Mutating a helical minibinder against a Paenibacillus diguanylate cyclase

Exposed beta strands that mix leucines and valines with charged and polar side chains pose an awkward problem: a binder has to cover the greasy parts without burying polar groups unpartnered. That was the surface offered here by a diguanylate cyclase from Paenibacillus (possibly just one domain of it), and the binder was a 65-residue helical miniprotein. All structures and outcomes described here were predicted by a model, and none was measured.

Target sequence: MNEQPNKRRFFRLKLQRPLGAELRMVGVHDSHTVTRTMKTALLDLSAGGARFIATGPLPDEKHLLVELRFTALGRDYKPLGVIVRTVDTGGHPQYCAQFSLDEQDTATLASVINQLSIKLRRSPVLSSCSFVPEEELEGLGPF

Starting binder: SPEDEEMLVRAMRQFLRNVGKTLDRLARDPGGPTAEEDRAYAERLQYAIGFIIENFPDAAERALQ

Modelled complex:
Amino acid sequence: MNEQPNKRRFFRLKLQRPLGAELRMVGVHDSHTVTRTMKTALLDLSAGGARFIATGPLPDEKHLLVELRFTALGRDYKPLGVIVRTVDTGGHPQYCAQFSLDEQDTATLASVINQLSIKLRRSPVLSSCSFVPEEELEGLGPF
Amino acid sequence: SPEDEEMLVRAMRQFLRNVGKTLDRLARDPGGPTAEEDRAYAERLQYAIGFIIENFPDAAERALQ
């Protein structure tokens, strides 16, 4: 989530049906490097960041390095960024990631988000995107 | 693993470029309307770069080539 009071920020798409994403993170545990993946569900998406539900707590590391992988309109995306905020909801933990992409990848992501916003006006789910299936929604808890 | 190293090399290269652009913007307009957020953004990316250098020196070396 971008909190800047700048009107030139990227459009932020709120997702009625959460978009499934795979979170990949790298950390250090017991003096060894560890790569972990975790299923997540995106609730907000922009070219500058995302807010998502994690299926468990993330490591309590400052500015945790992450990659979020998801499918939108038939294409796979894996923006890189850092965790900037924890959102306390009383349920499953939510986090905000701030993306840091080159200009081409940022423009490509912004474009697909704009296209997605138009298509979602007709239907909250599309088969060409990695939306969380209806039968899995209960596992996310309240959000 | 090779996939993890590729991710880290890509992250470091992208973050270094974006830190550079952000610091250049701050130098040109240090009191501008986005300056505080730009400083925070640069700090976050610099922290992540430092993490890669400290814990994944081979990936860091590749990223600087």

Each design was made from the best design so far, initially the starting binder, and compared with it. Mutations are always in the binder.

1. The first design had leucine in place of Val19, a helix 1 residue with no steady target contact. It ranked far worse. The model could not place the binder confidently, so no contacts explain the loss, though leucine may have disturbed the binder's own packing.

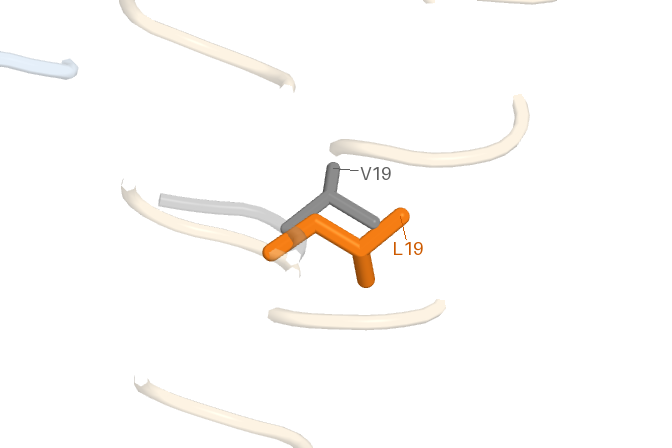
Leucine in place of Val19, with no target residue near enough to draw; close-ups show old side chains in gray, new ones in orange and target residues in blue. These views use one predicted model apiece and draw its polar contacts as dashes; only those that persist from model to model count as bonds in the text.

2. Next came lysine in place of Gln14, which only grazed the target's Leu80, Ser100, Leu101, Asp102 and Asp105 from helix 1. Predicted affinity decreased sharply, and no reliable complex emerged. Despite the nearby aspartates, a charge may have been unwelcome beside the two leucines.

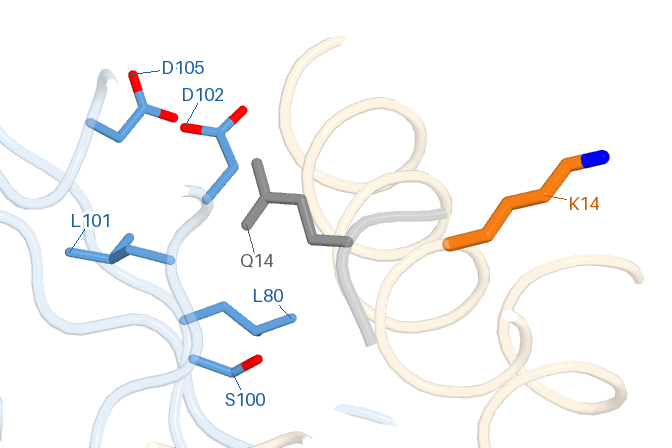
Lysine in place of Gln14, with target Leu80, Ser100, Leu101, Asp102 and Asp105.

3. Tryptophan went in place of Phe56, a loop residue resting on the target's Val26 and Thr33. Computed binding went down steeply. Tryptophan kept both partners, while the binder's Phe15 lost the target's Leu80. The larger ring may have shifted the binder, but the contacts hardly account for so large a drop.

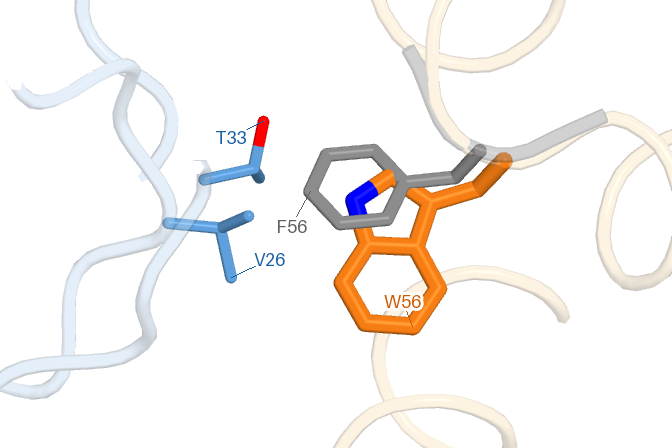
Tryptophan in place of Phe56, with target Val26 and Thr33.

4. This design put tryptophan in place of Phe15, which packed from helix 1 against the target's Leu65, Leu80, Gly81, Val82 and Ser100. The result ranked much worse, with no trustworthy binding pose. A ring already so closely surrounded probably had no room to grow.

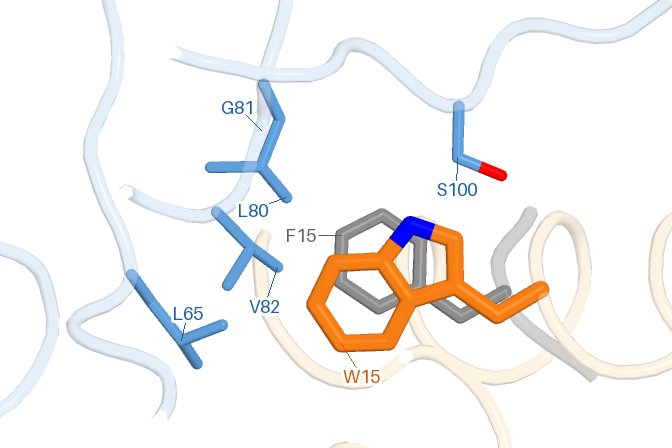
Tryptophan in place of Phe15, with target Leu65, Leu80, Gly81, Val82 and Ser100.

5. In helix 2, glutamine was tried in place of Glu37, which had no consistent target partner. Predicted affinity decreased. Glutamine touched the target's Asn6, and the binder's Met7 gained target Val66 while its Phe15 lost Leu80. These small shifts offered no clear explanation.

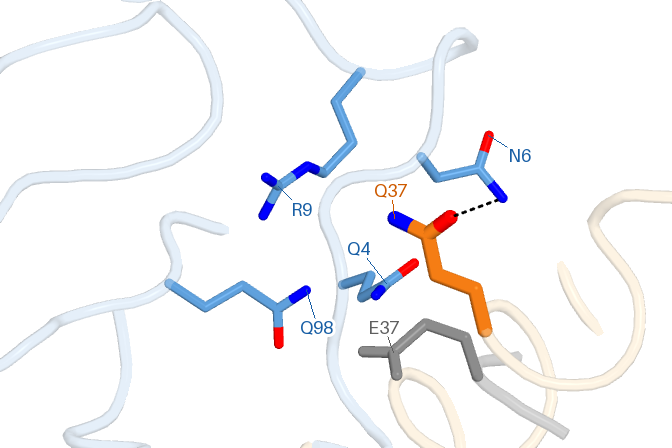
Glutamine in place of Glu37, with target Gln4, Asn6, Arg9 and Gln98.

6. Arginine in place of Glu61 reversed a charge in helix 3, at a position without steady target contact. The design ranked better and became the best design so far. Arginine made no steady contact either, although the binder's Gln14 gained a hydrogen bond to the target's Asp105. Any benefit was presumably indirect, perhaps through the binder's overall charge.

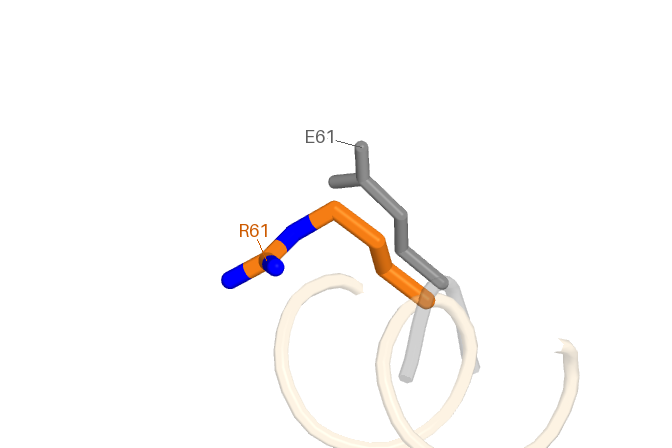
Arginine in place of Glu61, with no target residue near enough to draw.

7. Valine was introduced in place of Ala48, a helix 2 residue that just brushed the target's Val82. Computed binding went up, and the mutation was carried forward alongside Arg61. Valine packed against the target's Leu65, and the binder's Asp4 gained Val26, though its Phe15 lost Leu80. The two extra methyl groups likely filled a nonpolar gap.

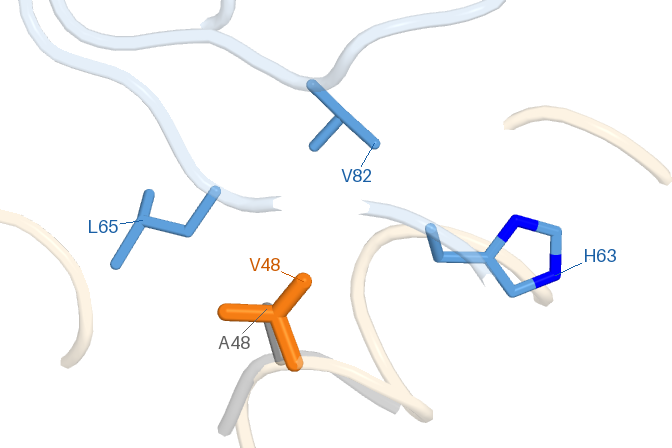
Valine in place of Ala48, with target His63, Leu65 and Val82.

8. Serine stood in place of Gly20, a helix 1 residue that did not regularly meet the target. The ranking barely moved, so glycine stayed. Serine found no target partner either, and a new contact between the binder's Glu3 and the target's Arg24 brought no evident benefit.

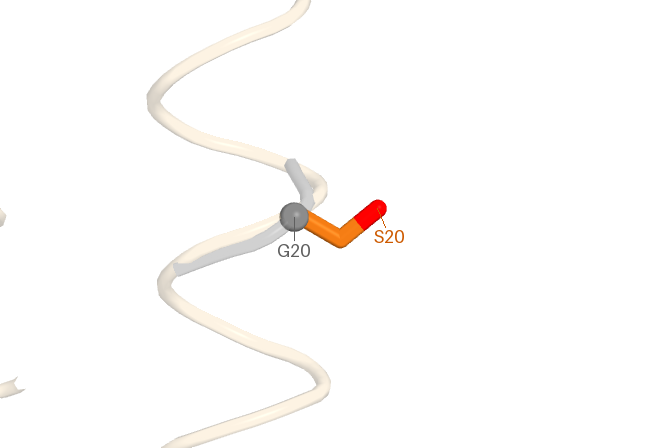
Serine in place of Gly20, with no target residue near enough to draw.

9. Alanine was tested in place of Glu37, which still lacked a steady target contact. Predicted affinity was essentially unchanged, and glutamate was retained. Alanine also had no lasting contact, and its tolerance suggested that lost charge alone had not caused glutamine's earlier drop.

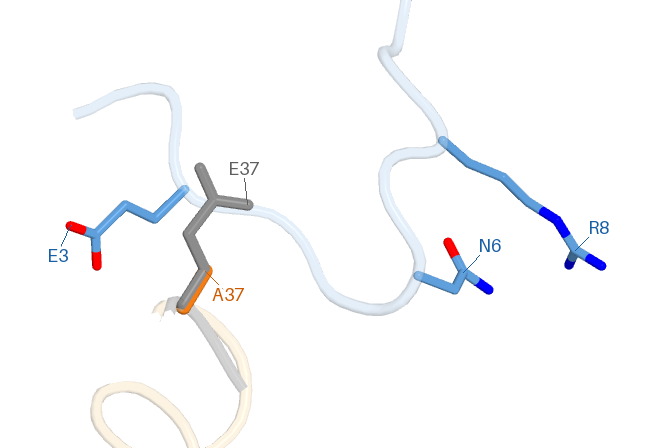
Alanine in place of Glu37, with target Glu3, Asn6 and Arg8.

10. Serine in place of Tyr47 removed a helix 2 ring that lay against the target's Lys62 and His63. Computed binding went far down. Serine scarcely reached His63, and among other shifts the binder's Arg10 lost its packing and backbone hydrogen bond with target Lys78. The broad ring had probably helped seat the whole binder.

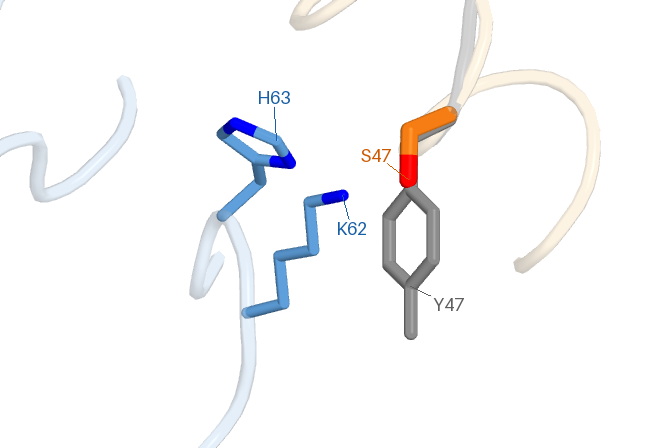
Serine in place of Tyr47, with target Lys62 and His63.

11. Asparagine went in place of Val48, which packed on the target's Leu65. This design ranked far worse. Asparagine still touched Leu65 and even hydrogen-bonded to the target's His63 backbone, but the binder's Ala11 lost Leu65 and its Arg10 lost its hold on Lys78. Together with the alanine comparison, this suggested that the spot favored nonpolar bulk over a buried amide.

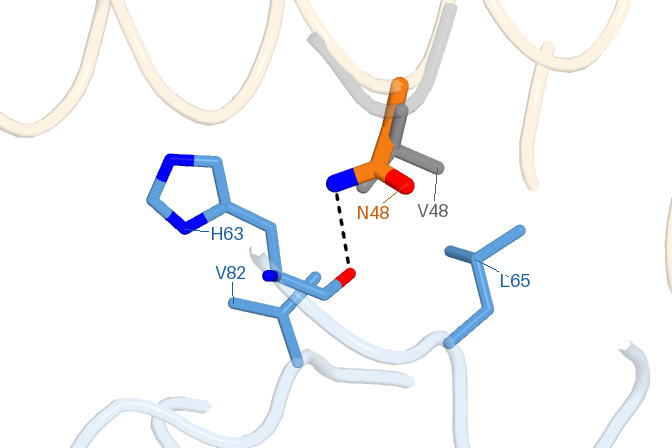
Asparagine in place of Val48, with target His63, Leu65 and Val82.

12. Aspartate in place of Glu37 shortened a side chain that had no regular target partner. Computed binding held about level, and the mutation was not kept. Aspartate made no steady contact, while the binder's Phe51 gained target Val28. The position seemed to contribute little, leaving the glutamine result unexplained.

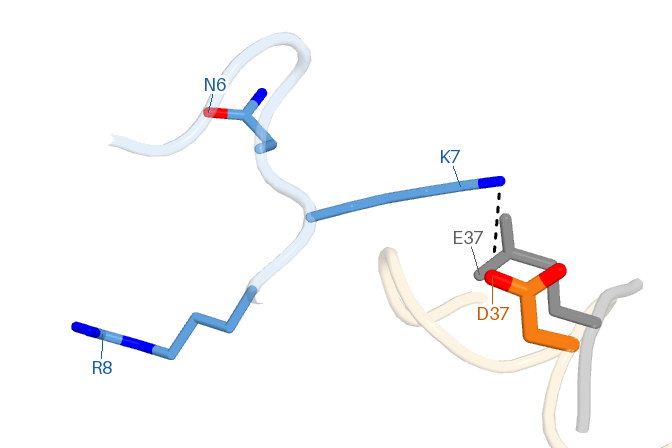
Aspartate in place of Glu37, with target Asn6, Lys7 and Arg8.

13. Phenylalanine was put in place of Arg10 in helix 1. The arginine formed a salt bridge with the target's Glu67, hydrogen-bonded to the Lys78 backbone despite that residue's like charge, and packed on Lys78 and Leu80. Predicted affinity decreased greatly. Phenylalanine kept only Leu80, and the binder's Ala11 and Val48 each lost a leucine contact. A ring apparently could not substitute for arginine's polar anchoring.

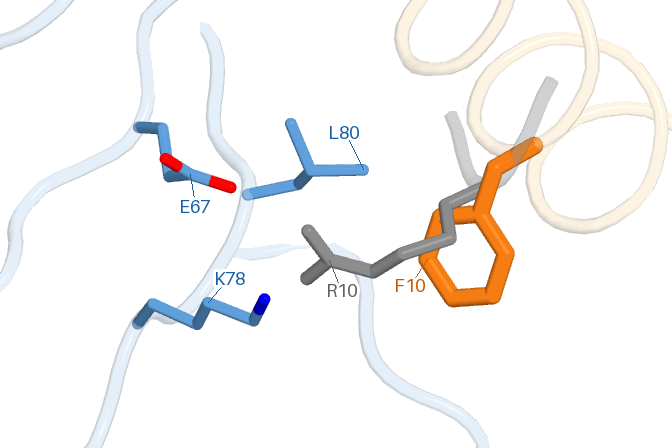
Phenylalanine in place of Arg10, with target Glu67, Lys78 and Leu80.

14. Four mutations came together: aspartate in place of Glu3, glutamate in place of Ala11, aspartate in place of Glu43 and tryptophan in place of Leu45. On the target, Glu3 had grazed Arg24 and Glu43 had grazed Lys62 and His63, while Ala11 packed on Leu65 and Leu80, and Leu45 on Ser100. The combination ranked much worse and could not be docked with confidence. Forcing glutamate against two leucines was a plausible cause, but no mutation was tested alone.

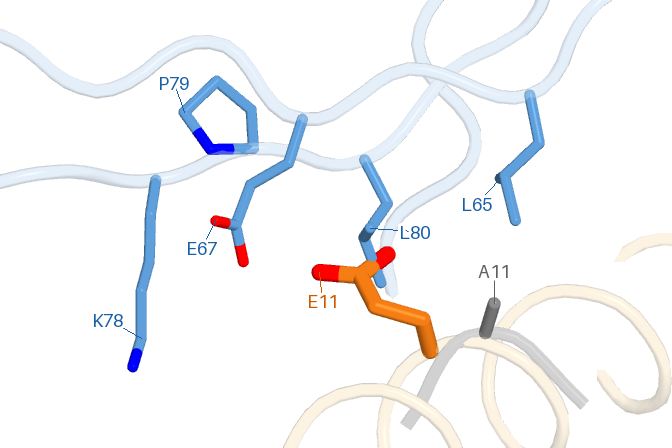
Glutamate in place of Ala11, overlaid on the earlier design's pose, with target Leu65, Glu67, Lys78, Pro79 and Leu80.

15. Aspartate was tried in place of Asn18, which hydrogen-bonded from helix 1 to the target's Ser100 and Leu101 backbone. Computed binding went down heavily. Only the Ser100 bond survived, and the binder's Asp4 and Met7 lost some packing. Aspartate lacks asparagine's side-chain hydrogen-bond donor, which the backbone contact may have required.

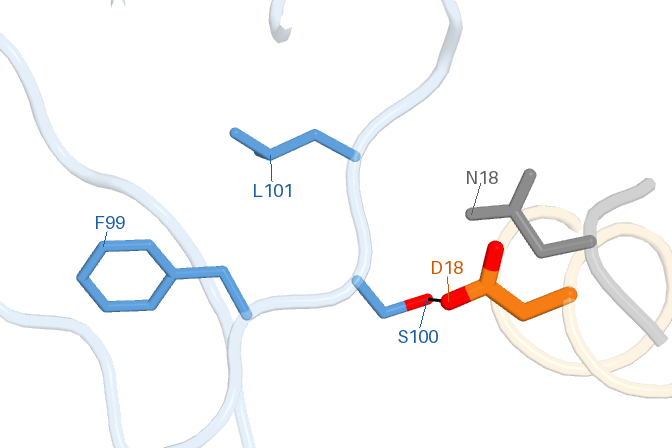
Aspartate in place of Asn18, with target Phe99, Ser100 and Leu101.

16. Phenylalanine went in place of Lys21, a helix 1 residue salt-bridged to the target's Glu103. The design ranked about the same, and lysine stayed. The ring packed on the target's Gln4 instead, so either the bridge was worth little or the new contact offset its loss.

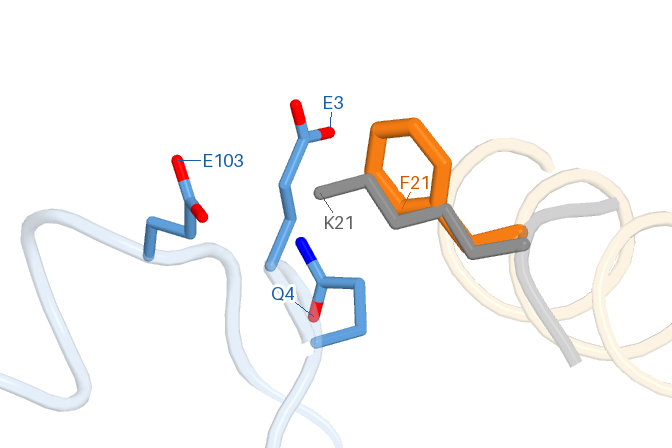
Phenylalanine in place of Lys21, with target Glu3, Gln4 and Glu103.

17. This design combined phenylalanine in place of Asp4, isoleucine in place of Gln14, glutamate in place of Gln46 and methionine in place of Phe51. Asp4 had a salt bridge to the target's Arg24, a hydrogen bond to Thr35, and packing on Val26 and Thr35. Gln14 lightly touched the target around Leu101, Phe51 skimmed Val26, Gly27 and Val28, and Gln46 had no steady partner. Predicted affinity increased, and all four mutations were kept. Phe4 packed on the target's Arg24, Val26 and Thr35, Ile14 on Leu101, and Met51 on Val26 and Val28, while Glu46 stayed unpartnered. Better nonpolar coverage was the likely reason, though no single mutation could be credited.

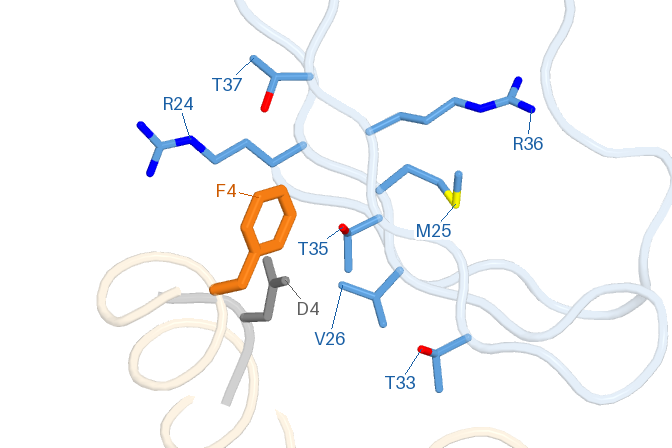
Phenylalanine in place of Asp4, with target residues including Arg24, Val26, Thr33 and Thr35.

That last design was the best overall, carrying Phe4, Ile14, Glu46, Val48, Met51 and Arg61. It ranked far better than the starting binder, and its interface was predicted with confidence.

Final binder: SPEFEEMLVRAMRIFLRNVGKTLDRLARDPGGPTAEEDRAYAERLEYVIGMIIENFPDAARRALQ

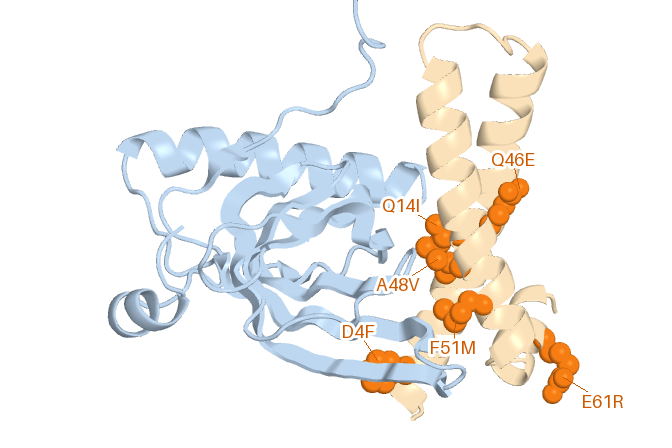
The final complex, with the target pale blue, the binder pale orange and side chains that differ from the start as orange spheres.

For this target, the predictions favored a closely fitted nonpolar core over its Leu65, Leu80 and Val82, supplied by the binder's Met7, Ala11, Phe15 and Val48. In the best design, the binder's Phe4, Met51 and Phe56 extended that cover around target Val26, and Ile14 met Leu101, although positions 4, 14 and 51 improved only as part of a group. At the edges, the predictions favored arginine at binder position 10 for the target's Glu67 and Lys78 backbone, asparagine at 18 for Ser100 and the Leu101 backbone, and a large ring at 47 against His63. Arginine at 61 helped without a direct contact.

They disfavored tryptophan at binder positions 15 and 56, leucine at 19, lysine at 14, glutamine at 37 and a polar amide at 48, as well as losing the anchors at 10, 18 and 47. Shape and the right polar partners appeared to matter more than added bulk or simply another hydrogen bond.